# Minibinder variants against HslV

The target is the bacterial ATP-dependent protease subunit HslV.

Target sequence: MTRHILEAETRRPSFRSTTVLAVKKDGRVALAGDGQVTFDDTIMKHGASKIRSLYRETVLVGFAGAAADAFSLLERLEEKLEMYKGNLTRSAVELAKDWRTDKVLRKLEAMLLAADMEHILIISGTGDVIEPDDPVAAIGSGGPYALAAAKALIAHSGLDAANIVLEAMKIAAGICIYTNEHITVHELSSKEEA

Starting binder sequence: SREKEILRKLFELAKKYLEIYKKGELSEEETTDKVFEDVEKLMEEYGIPLSDDDAYFNFLRTFMSFLFEFFDSKEARKLVRALYKRRFEVFRKR

Predicted structure:
């Protein structure tokens, strides 16, 4: 009886409604996330974005899982980025080393999807750092749907990175009950592209 | 429902203690102590044993997630940091 009353999934409104997608195409990097947590059916449908800018807006990071756990990981990633002068891959590896050695951090229920102009990385709760072979990655409940749609749009459309992530997230929202249609898009681009 | 009521009460607690902390009425340590006390009272109100470490952890995680997701500020981040650190201490003694 106590176990059913205490199921964390019914008490974690932000935990189950997060999907994040990243695409790099033609010198542009875009991340999109669904961002809305319905609270008491009366709170704003456009809440805090699940995407943050780090290191003087050169790194975009999206998160899935418990927001408090993600906050701890984001703070540590920013510290590493400062230490390693914006080297995202090295910063992610050093974060993962700290994550593996900390008894309480190993209990965190979060994933990060981080990107700069050169890399897209997934940093998981197991302390793993994954750089996909393709310039596309997704995390969260609707991640597989968003990823599949993005891969098709990369291969078969003329859309730019921002529109690919937007359209792929719309497709995911139509399939995944934990992904809403309140999509925010964030971009990195070279200011020298002209 | 019962779950929605608990979430609403945790949301109101997060709003309350952030305002108290922003106004300087309590120190960081005093604020986190009060948060633990009120979270425990809420668990007892709903018949959830304080010895249920998973439930306790989830109540605190939910409180901190409200601070970060809905009330993000320098003060909110300081409180989340403090509660996270004190969570280590609470669960290490068990």
């Amino acid at each position: 009886m106590t176990r059913h009353i205490l199921e964390a999934e019914t008490r974690r409104p932000s935990f189950r409604s997060t999907t994040v997608l990243a695409v790099k195409k033609d010198g542009r990097v875009a991340l999109a996330g669904d961002g809305q947590v319905t609270f008491d059916d009366t709170i704003m449908k456009h809440g805090a974005s699940k995407i943050r800018s780090l290191y003087r807006e050169t790194v975009l990071v999206g998160f899935a899982g418990a927001a408090a756990d993600a906050f701890s990981l984001l703070e540590r990633l920013e510290e590493k980025l400062e230490m390693y002068k914006g080297n995202l891959t090295r910063s992610a590896v050093e974060l993962a080393k700290d994550w593996r050695t900390d008894k309480v951090l190993r209990k965190l229920e979060a994933m990060l999807l981080a990107a700069d102009m050169e890399h897209i990385l997934i940093i998981s709760g197991t302390g793993d750092v994954i750089e996909p072979d393709d310039p596309v990655a997704a995390i969260g409940s609707g991640g597989p749907y968003a990823l599949a749609a993005a891969k098709a749009l990369i291969a078969h459309s003329g859309l730019d990175a921002a529109n690919i992530v937007l359209e792929a997230m719309k497709i995911a929202a139509g399939i995944c009950i934990y992904t809403n249609e309140h999509i925010t898009v964030h971009e990195l681009s070279s200011k020298e592209e002209a | 429902s019962r779950e929605k009521e608990i979430l609403r009460k945790l949301f109101e607690l997060a709003k309350k203690y952030l305002e108290i902390y922003k106004k300087g009425e309590l120190s960081e340590e005093e604020t986190t102590d009060k948060v633990f006390e009120d979270v425990e009272k809420l668990m007892e109100e709903y018949g959830i044993p304080l010895s249920d470490d998973d439930a306790y952890f989830n109540f605190l995680r939910t409180f901190m997630s409200f601070l970060f997701e809905f009330f993000d500020s320098k003060e909110a981040r300081k409180l989340v940091r403090a509660l996270y650190k004190r969570r280590f201490e609470v669960f290490r003694k068990r």

All structures and binding effects here are computed rather than measured, so any of them may be mistaken.

## Helix 3 and the target's A66 to D69 stretch

The first candidate puts S65->M into helix 3 of the starting binder, where the serine forms a hydrogen bond with the backbone of target A68. The short version for S65->M: worse binding is predicted. The variant cannot be placed on the target reliably, so its contacts are unknown. Methionine cannot make the serine's hydrogen bond and may be too long for a spot this close to the target backbone. The starting binder remains the template, the design on which the next candidate is built.

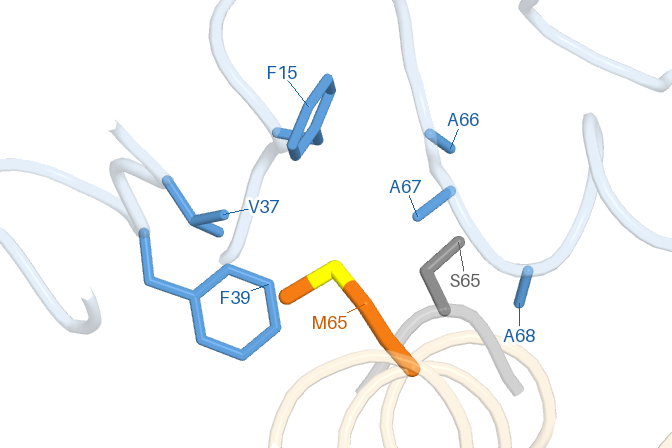
S65->M near target A66, A67 and A68, with the old side chain in gray, the new one in orange and target residues in blue. The close-ups each come from a single predicted structure, whose polar contacts are dashed; the text follows the consensus of the predictions, so the two can differ.

Next is E69->F. Binder E69 forms a salt bridge with target K50 and rests against target A67. Swapped into the template, the E69->F change is predicted to impair binding. Again no dependable model of the complex emerges. A bulky, uncharged ring probably suits this site poorly because it cannot pair with a basic target residue. E69 stays.

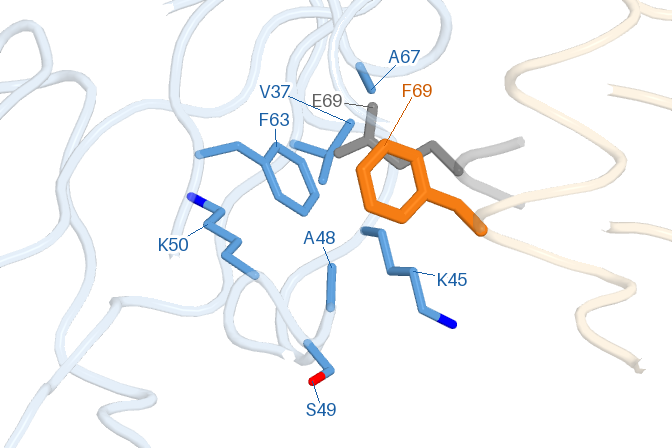
E69->F with target V37, K50, F63 and A67.

F59->V/R61->Y alters two helix 3 positions. Binder F59 has no consistent contact with the target, while binder R61 lies against target A66 and E109 and forms salt bridges with target D69 and E109. The F59->V/R61->Y change hurts predicted binding, and the binder's position becomes uncertain. Losing the salt bridges is a plausible cause, but a smaller residue at 59 could also loosen the binder's own fold, and this candidate cannot separate the two. Neither mutation is kept.

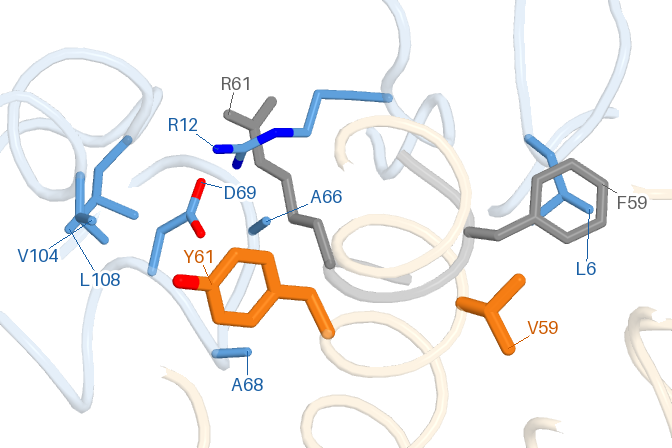
F59->V/R61->Y with target A66, D69, V104 and L108.

## The helix 4 face

R92->Y sits near the binder's C-terminus, where the arginine makes no lasting contact with the target. The short version for R92->Y: better binding is expected. The tyrosine lies along target D102, K103 and V104, with a hydrogen bond to D102 and a backbone hydrogen bond to K103. The binder also shifts, so that its F57 meets target V104, K107 and L108 while its I48 leaves target L6. The ring seems to anchor an end of the helix that was contributing little. This candidate becomes the template.

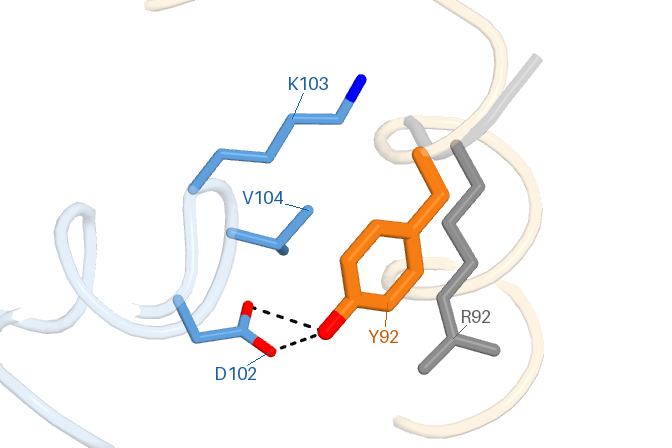
R92->Y beside target D102, K103 and V104, with the old binder superimposed on the new pose.

Two turns back along the helix comes Y84->S. In the template, binder Y84 presses against target S72 and E75 and hydrogen-bonds to E75. Swapped in, the Y84->S change greatly boosts predicted binding. The serine hydrogen-bonds to target S72, and binder F88 gains a contact with target R76. The tyrosine may have been too large to let helix 4 settle against the target helix, whereas serine offers a hydroxyl with little bulk. S84 joins Y92 in the template.

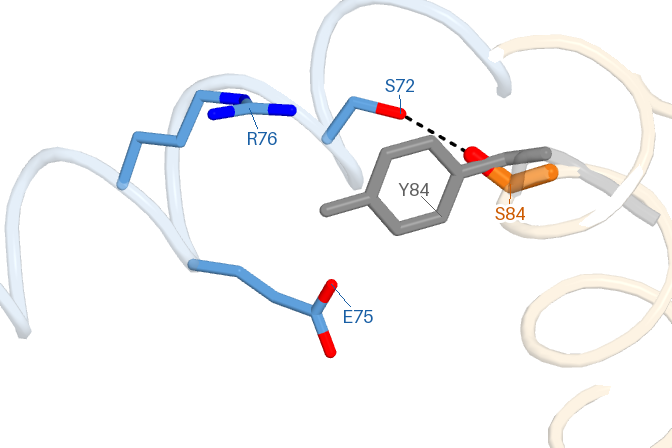
Y84->S facing target S72, E75 and R76.

## Around the target's V37 to F39 strand

F68->L/E69->D trims two neighbours in helix 3. Binder F68 touches target A67 and F71, and binder E69 touches target V37 and A67 while pairing with target K50. The F68->L/E69->D change helps predicted binding by a wide margin. L68 keeps both of the phenylalanine's partners, and binder D69 stays against target V37 but now forms its salt bridge with target R16. Elsewhere, binder R8 pairs with target D40 and binder R77 meets target F71. Shorter side chains of similar character may allow a closer fit, though neither mutation can be credited alone. Both are carried into the template.

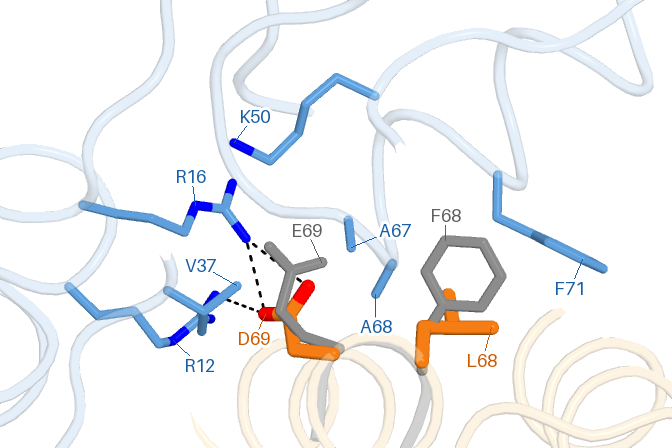
F68->L/E69->D with target R16, V37, K50, A67 and F71.

In helix 1, L7->R replaces a leucine that leans on target F39. The short version for L7->R: no predicted change in binding. The arginine only grazes F39, which suggests that close packing from this position is dispensable, perhaps because several other binder residues also cover that ring. The template keeps L7.

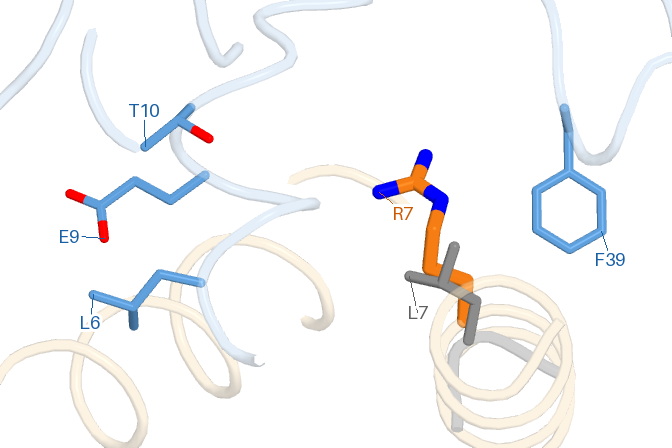
L7->R with target L6, E9, T10 and F39.

F70->Y/F88->R changes two aromatic residues. Binder F70 sits on target V37, F39 and M44, and binder F88 lies among target S72, R76, V104, L105 and L108. Swapped into the template, the pair does not appreciably alter predicted binding. Y70 hydrogen-bonds to the backbone of target V37 and contacts target V37, F39, I43 and K45. R88 still touches target V104 and gains a salt bridge with target D102, but comes close to the like charge of target R76. Among other changes, binder F11 reaches target I43 and binder R87 loses its salt bridge with target D69. Gains and losses may cancel, or each mutation may matter little. Neither is adopted.

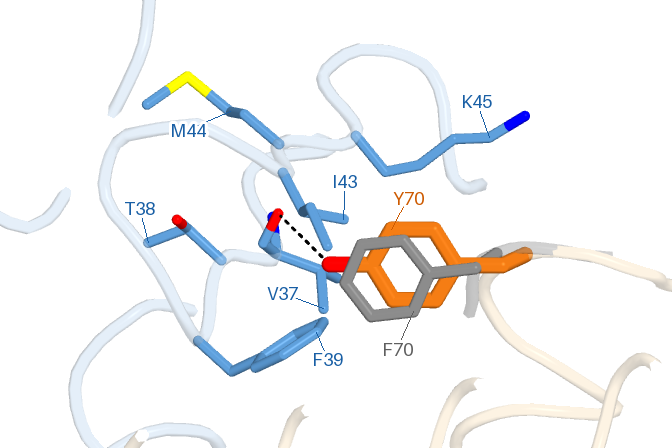
F70->Y with target V37, F39, I43, M44 and K45.

## Polar positions and the target's N-terminal segment

D52->T falls in a binder loop, where the aspartate just brushes target T2. The D52->T change is neutral for predicted binding. The threonine has no regular target partner, and a salt bridge appears elsewhere between binder K4 and target D40. The loop position is probably too peripheral to count for much, and the template is unchanged.

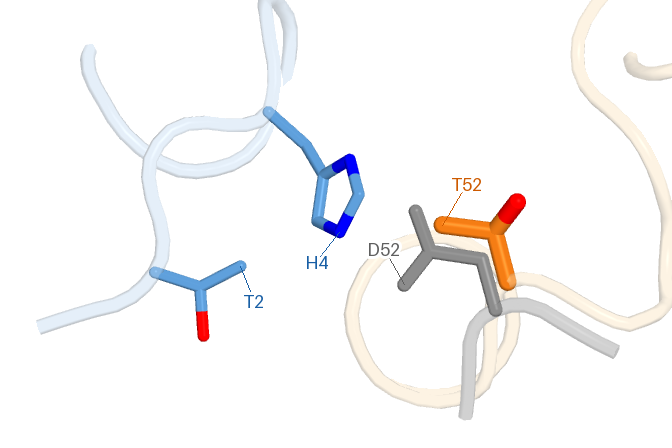
D52->T near target T2 and H4.

R87->E reverses the charge of a helix 4 residue that forms a salt bridge with target D69. The short version for R87->E: binding is expected to stay about the same. The glutamate holds no contact with the target. Binder R61 rearranges, giving up its packing against target A66 and D69 and its bond to the backbone of target K107, and hydrogen-bonding instead to target S72 and the backbone of target A68. Binder N58 also bonds to target R12. These new bonds may compensate, or the original salt bridge may be worth little. R87 stays.

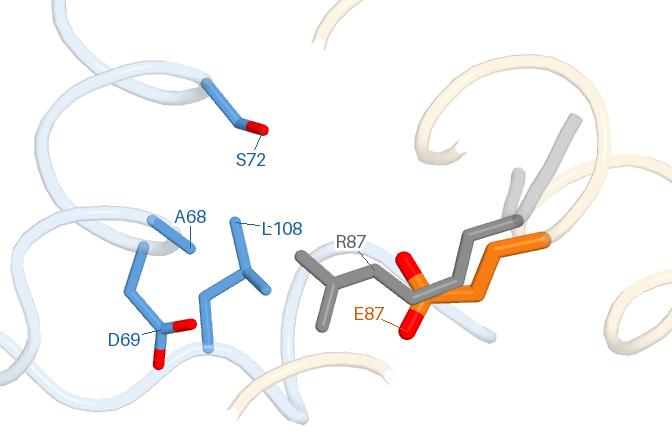
R87->E with target A68, D69, S72 and L108.

R8->N shortens a helix 1 side chain that lies on target F39 and pairs with target D40. Swapped into the template, R8->N leaves computed binding much as it was. The asparagine makes no persistent contact, binder F11 comes off target F39, and binder S65 picks up target F15. That such losses are tolerated suggests that helix 1 plays a supporting role. The mutation is not carried forward.

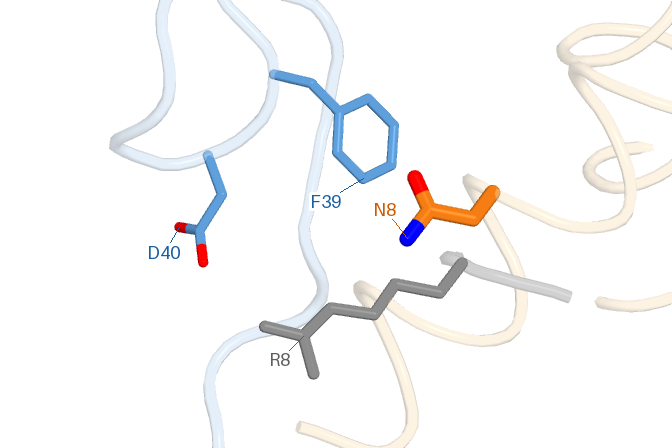
R8->N beside target F39 and D40.

L7->R/T62->D combines the earlier helix 1 mutation with one in helix 3. Binder L7 contacts target F39, and binder T62 has only a glancing contact with target L6. The L7->R/T62->D change is predicted to be neutral for binding. R7 again only skims F39, and D62 finds no stable partner. Neither new charge forms a salt bridge with the target, which may be why nothing is gained. The template stays as it is.

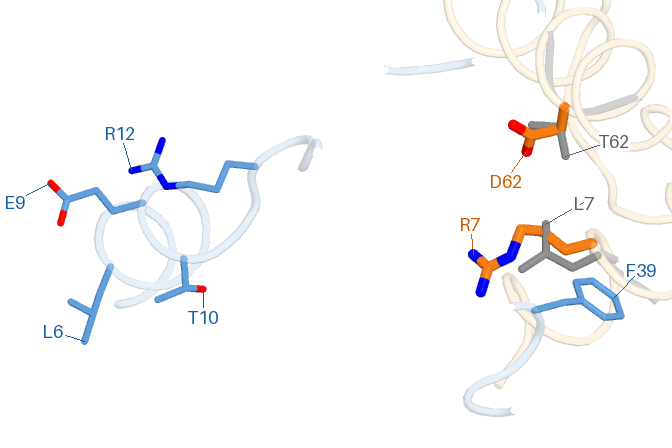
L7->R/T62->D with target L6, E9, R12 and F39.

## Along the target's A66 to E75 stretch

R61->M changes a well-connected helix 3 residue. The arginine lies against target A66, D69 and E109, forms salt bridges with the two acids, and hydrogen-bonds to the backbone of target K107. The short version for R61->M: binding is predicted to be weaker. Methionine retains only the contact with A66. It has much of arginine's length but no charge or hydrogen-bond donors in its side chain, so the charged tip appears to be what matters. That reading also fits the earlier candidate containing R61->Y. R61 is retained.

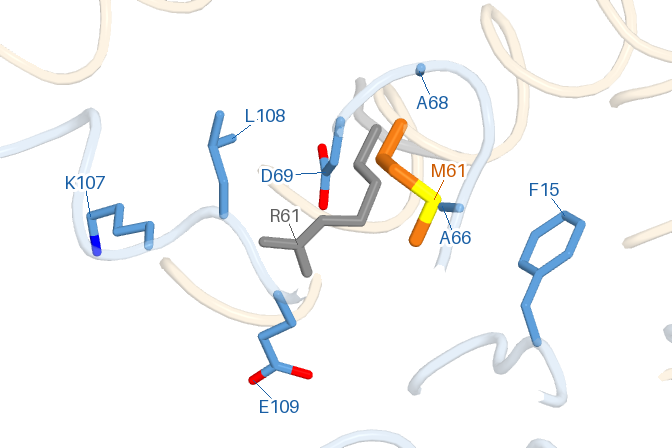
R61->M with target A66, D69, K107 and E109.

S65->L revisits the binder serine that hydrogen-bonds to the backbone of target A68. Swapped into the template, the S65->L change is expected to impair binding. The leucine contacts target F15 and A66, and the binder moves. Its K4 bonds to target T42 and its T62 meets target F15, but its F11 and F66 both leave target F39, and its R8 separates from target D40. As with methionine, a larger nonpolar side chain gives up the hydrogen bond and probably crowds the site. S65 stays.

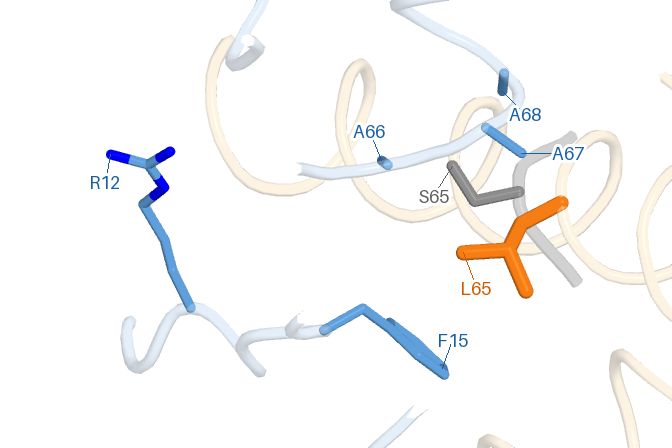
S65->L with target F15, A66, A67 and A68.

R81->K exchanges one basic residue for another in helix 4, where the arginine rests on target F71 and pairs with target E75. The R81->K change is neutral for modelled binding. Lysine preserves both interactions and also packs against E75, so either long, positive side chain appears to serve. The template keeps R81.

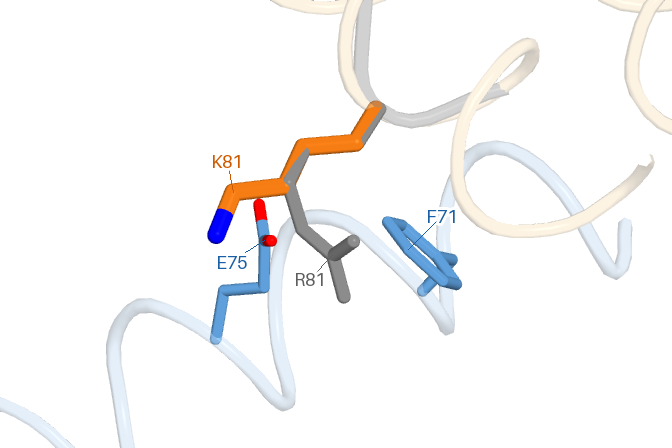
R81->K facing target F71 and E75.

## Side chains near target L6 and F39

L7->T puts a smaller, branched residue in place of the binder leucine that touches target F39. The short version for L7->T: predicted binding is essentially unchanged. Threonine still reaches F39, although the binder shifts, its F11 loses that ring and its R8 loses the salt bridge with target D40. This again points to some latitude in how helix 1 meets the target. L7 remains.

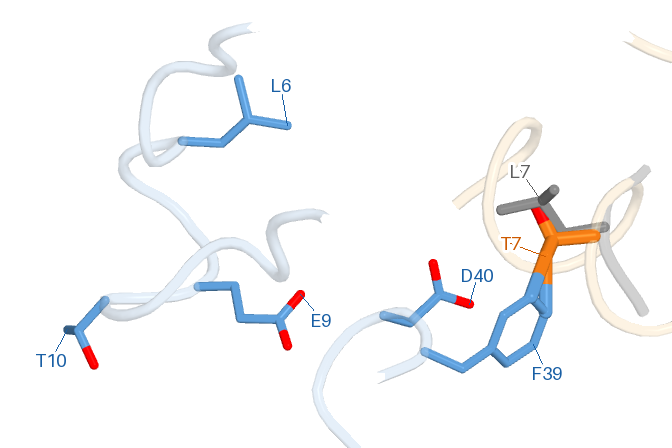
L7->T with target L6, T10, F39 and D40.

T62->D now comes alone, at the binder threonine that lightly touches target L6. Swapped into the template, it makes no real difference to predicted binding. The aspartate just reaches target R12 as the binder repositions. Binder S65 gains target F15, while binder R61 loses its salt bridge with target D69, its bond to the backbone of target K107 and its packing against target E109. The contacts do not explain why those losses cost so little. T62 is kept.

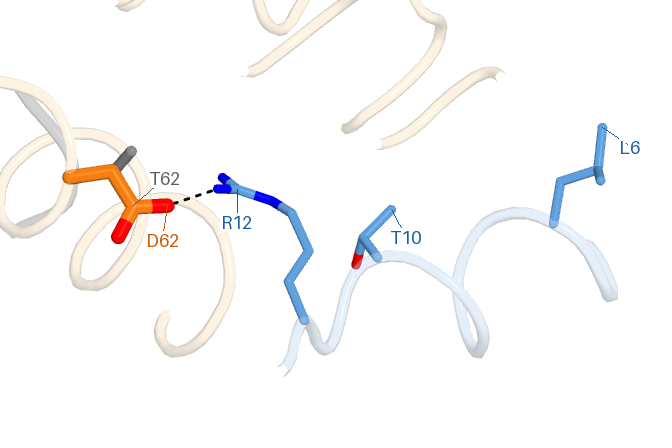
T62->D near target L6, T10 and R12.

N58->K lengthens a helix 3 residue that sits against target L6. The N58->K change is computed to be neutral for binding. The lysine contacts target P13 and hydrogen-bonds to its backbone. In a shifted pose, binder E3 also meets target P13, and binder S65 and F66 meet target F15. Meanwhile binder F11 and F66 leave target F39, and binder R8 leaves target D40. Contacts with the P13 to F15 stretch may make up for those lost. The mutation is not adopted.

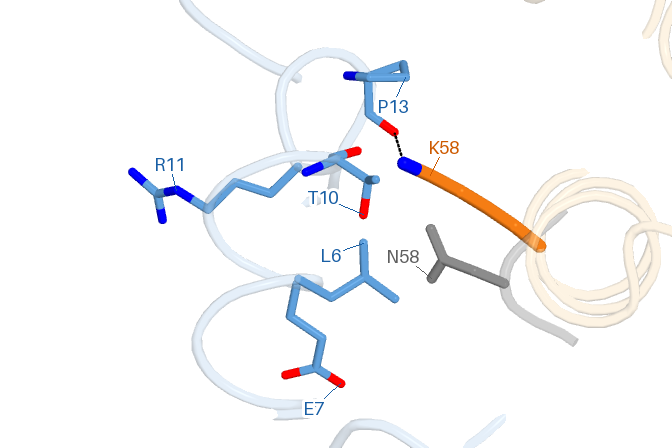
N58->K with target L6, T10, R11 and P13.

## The whole interface

The best design overall is the template carrying F68->L/E69->D/Y84->S/R92->Y. It is predicted to bind far better than the starting binder, and its interface is modelled with confidence.

Final binder sequence: SREKEILRKLFELAKKYLEIYKKGELSEEETTDKVFEDVEKLMEEYGIPLSDDDAYFNFLRTFMSFLLDFFDSKEARKLVRALSKRRFEVFYKR

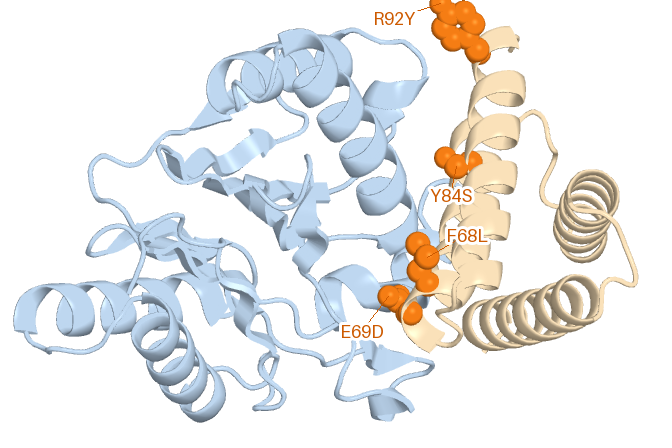
The final complex, with the target in pale blue, the binder in pale orange and the side chains that differ from the start as orange spheres.

The predictions favor a binder that holds HslV mainly through helices 3 and 4. On helix 3, they favor arginine at 61, reaching target D69 and E109, and a small hydrogen-bonding serine at 65 against the backbone of target A68. Leucine at 68 and aspartate at 69 are favored as a pair, the first on target A67 and F71 and the second paired with target R16. Aromatic residues at binder 66 and 70 cover target F39, and binder F57 lies on target V104, K107 and L108, though none of the three is tested alone.

On helix 4, the predictions favor a small polar residue at 84, facing target S72, and tyrosine at 92, beside target K103 and V104. Either arginine or lysine at binder 81 can pair with target E75. Binder positions 7, 8, 52, 58, 62 and 87 tolerate the substitutions tried, with no predicted gain.

The choices to avoid, by these predictions, are an uncharged residue at binder 61, a larger nonpolar one at 65, and an aromatic ring at 69 or 84. Where the binder approaches the target's A67 to R76 helix, compact side chains at 65 and 84 are expected to bind better than bulky ones.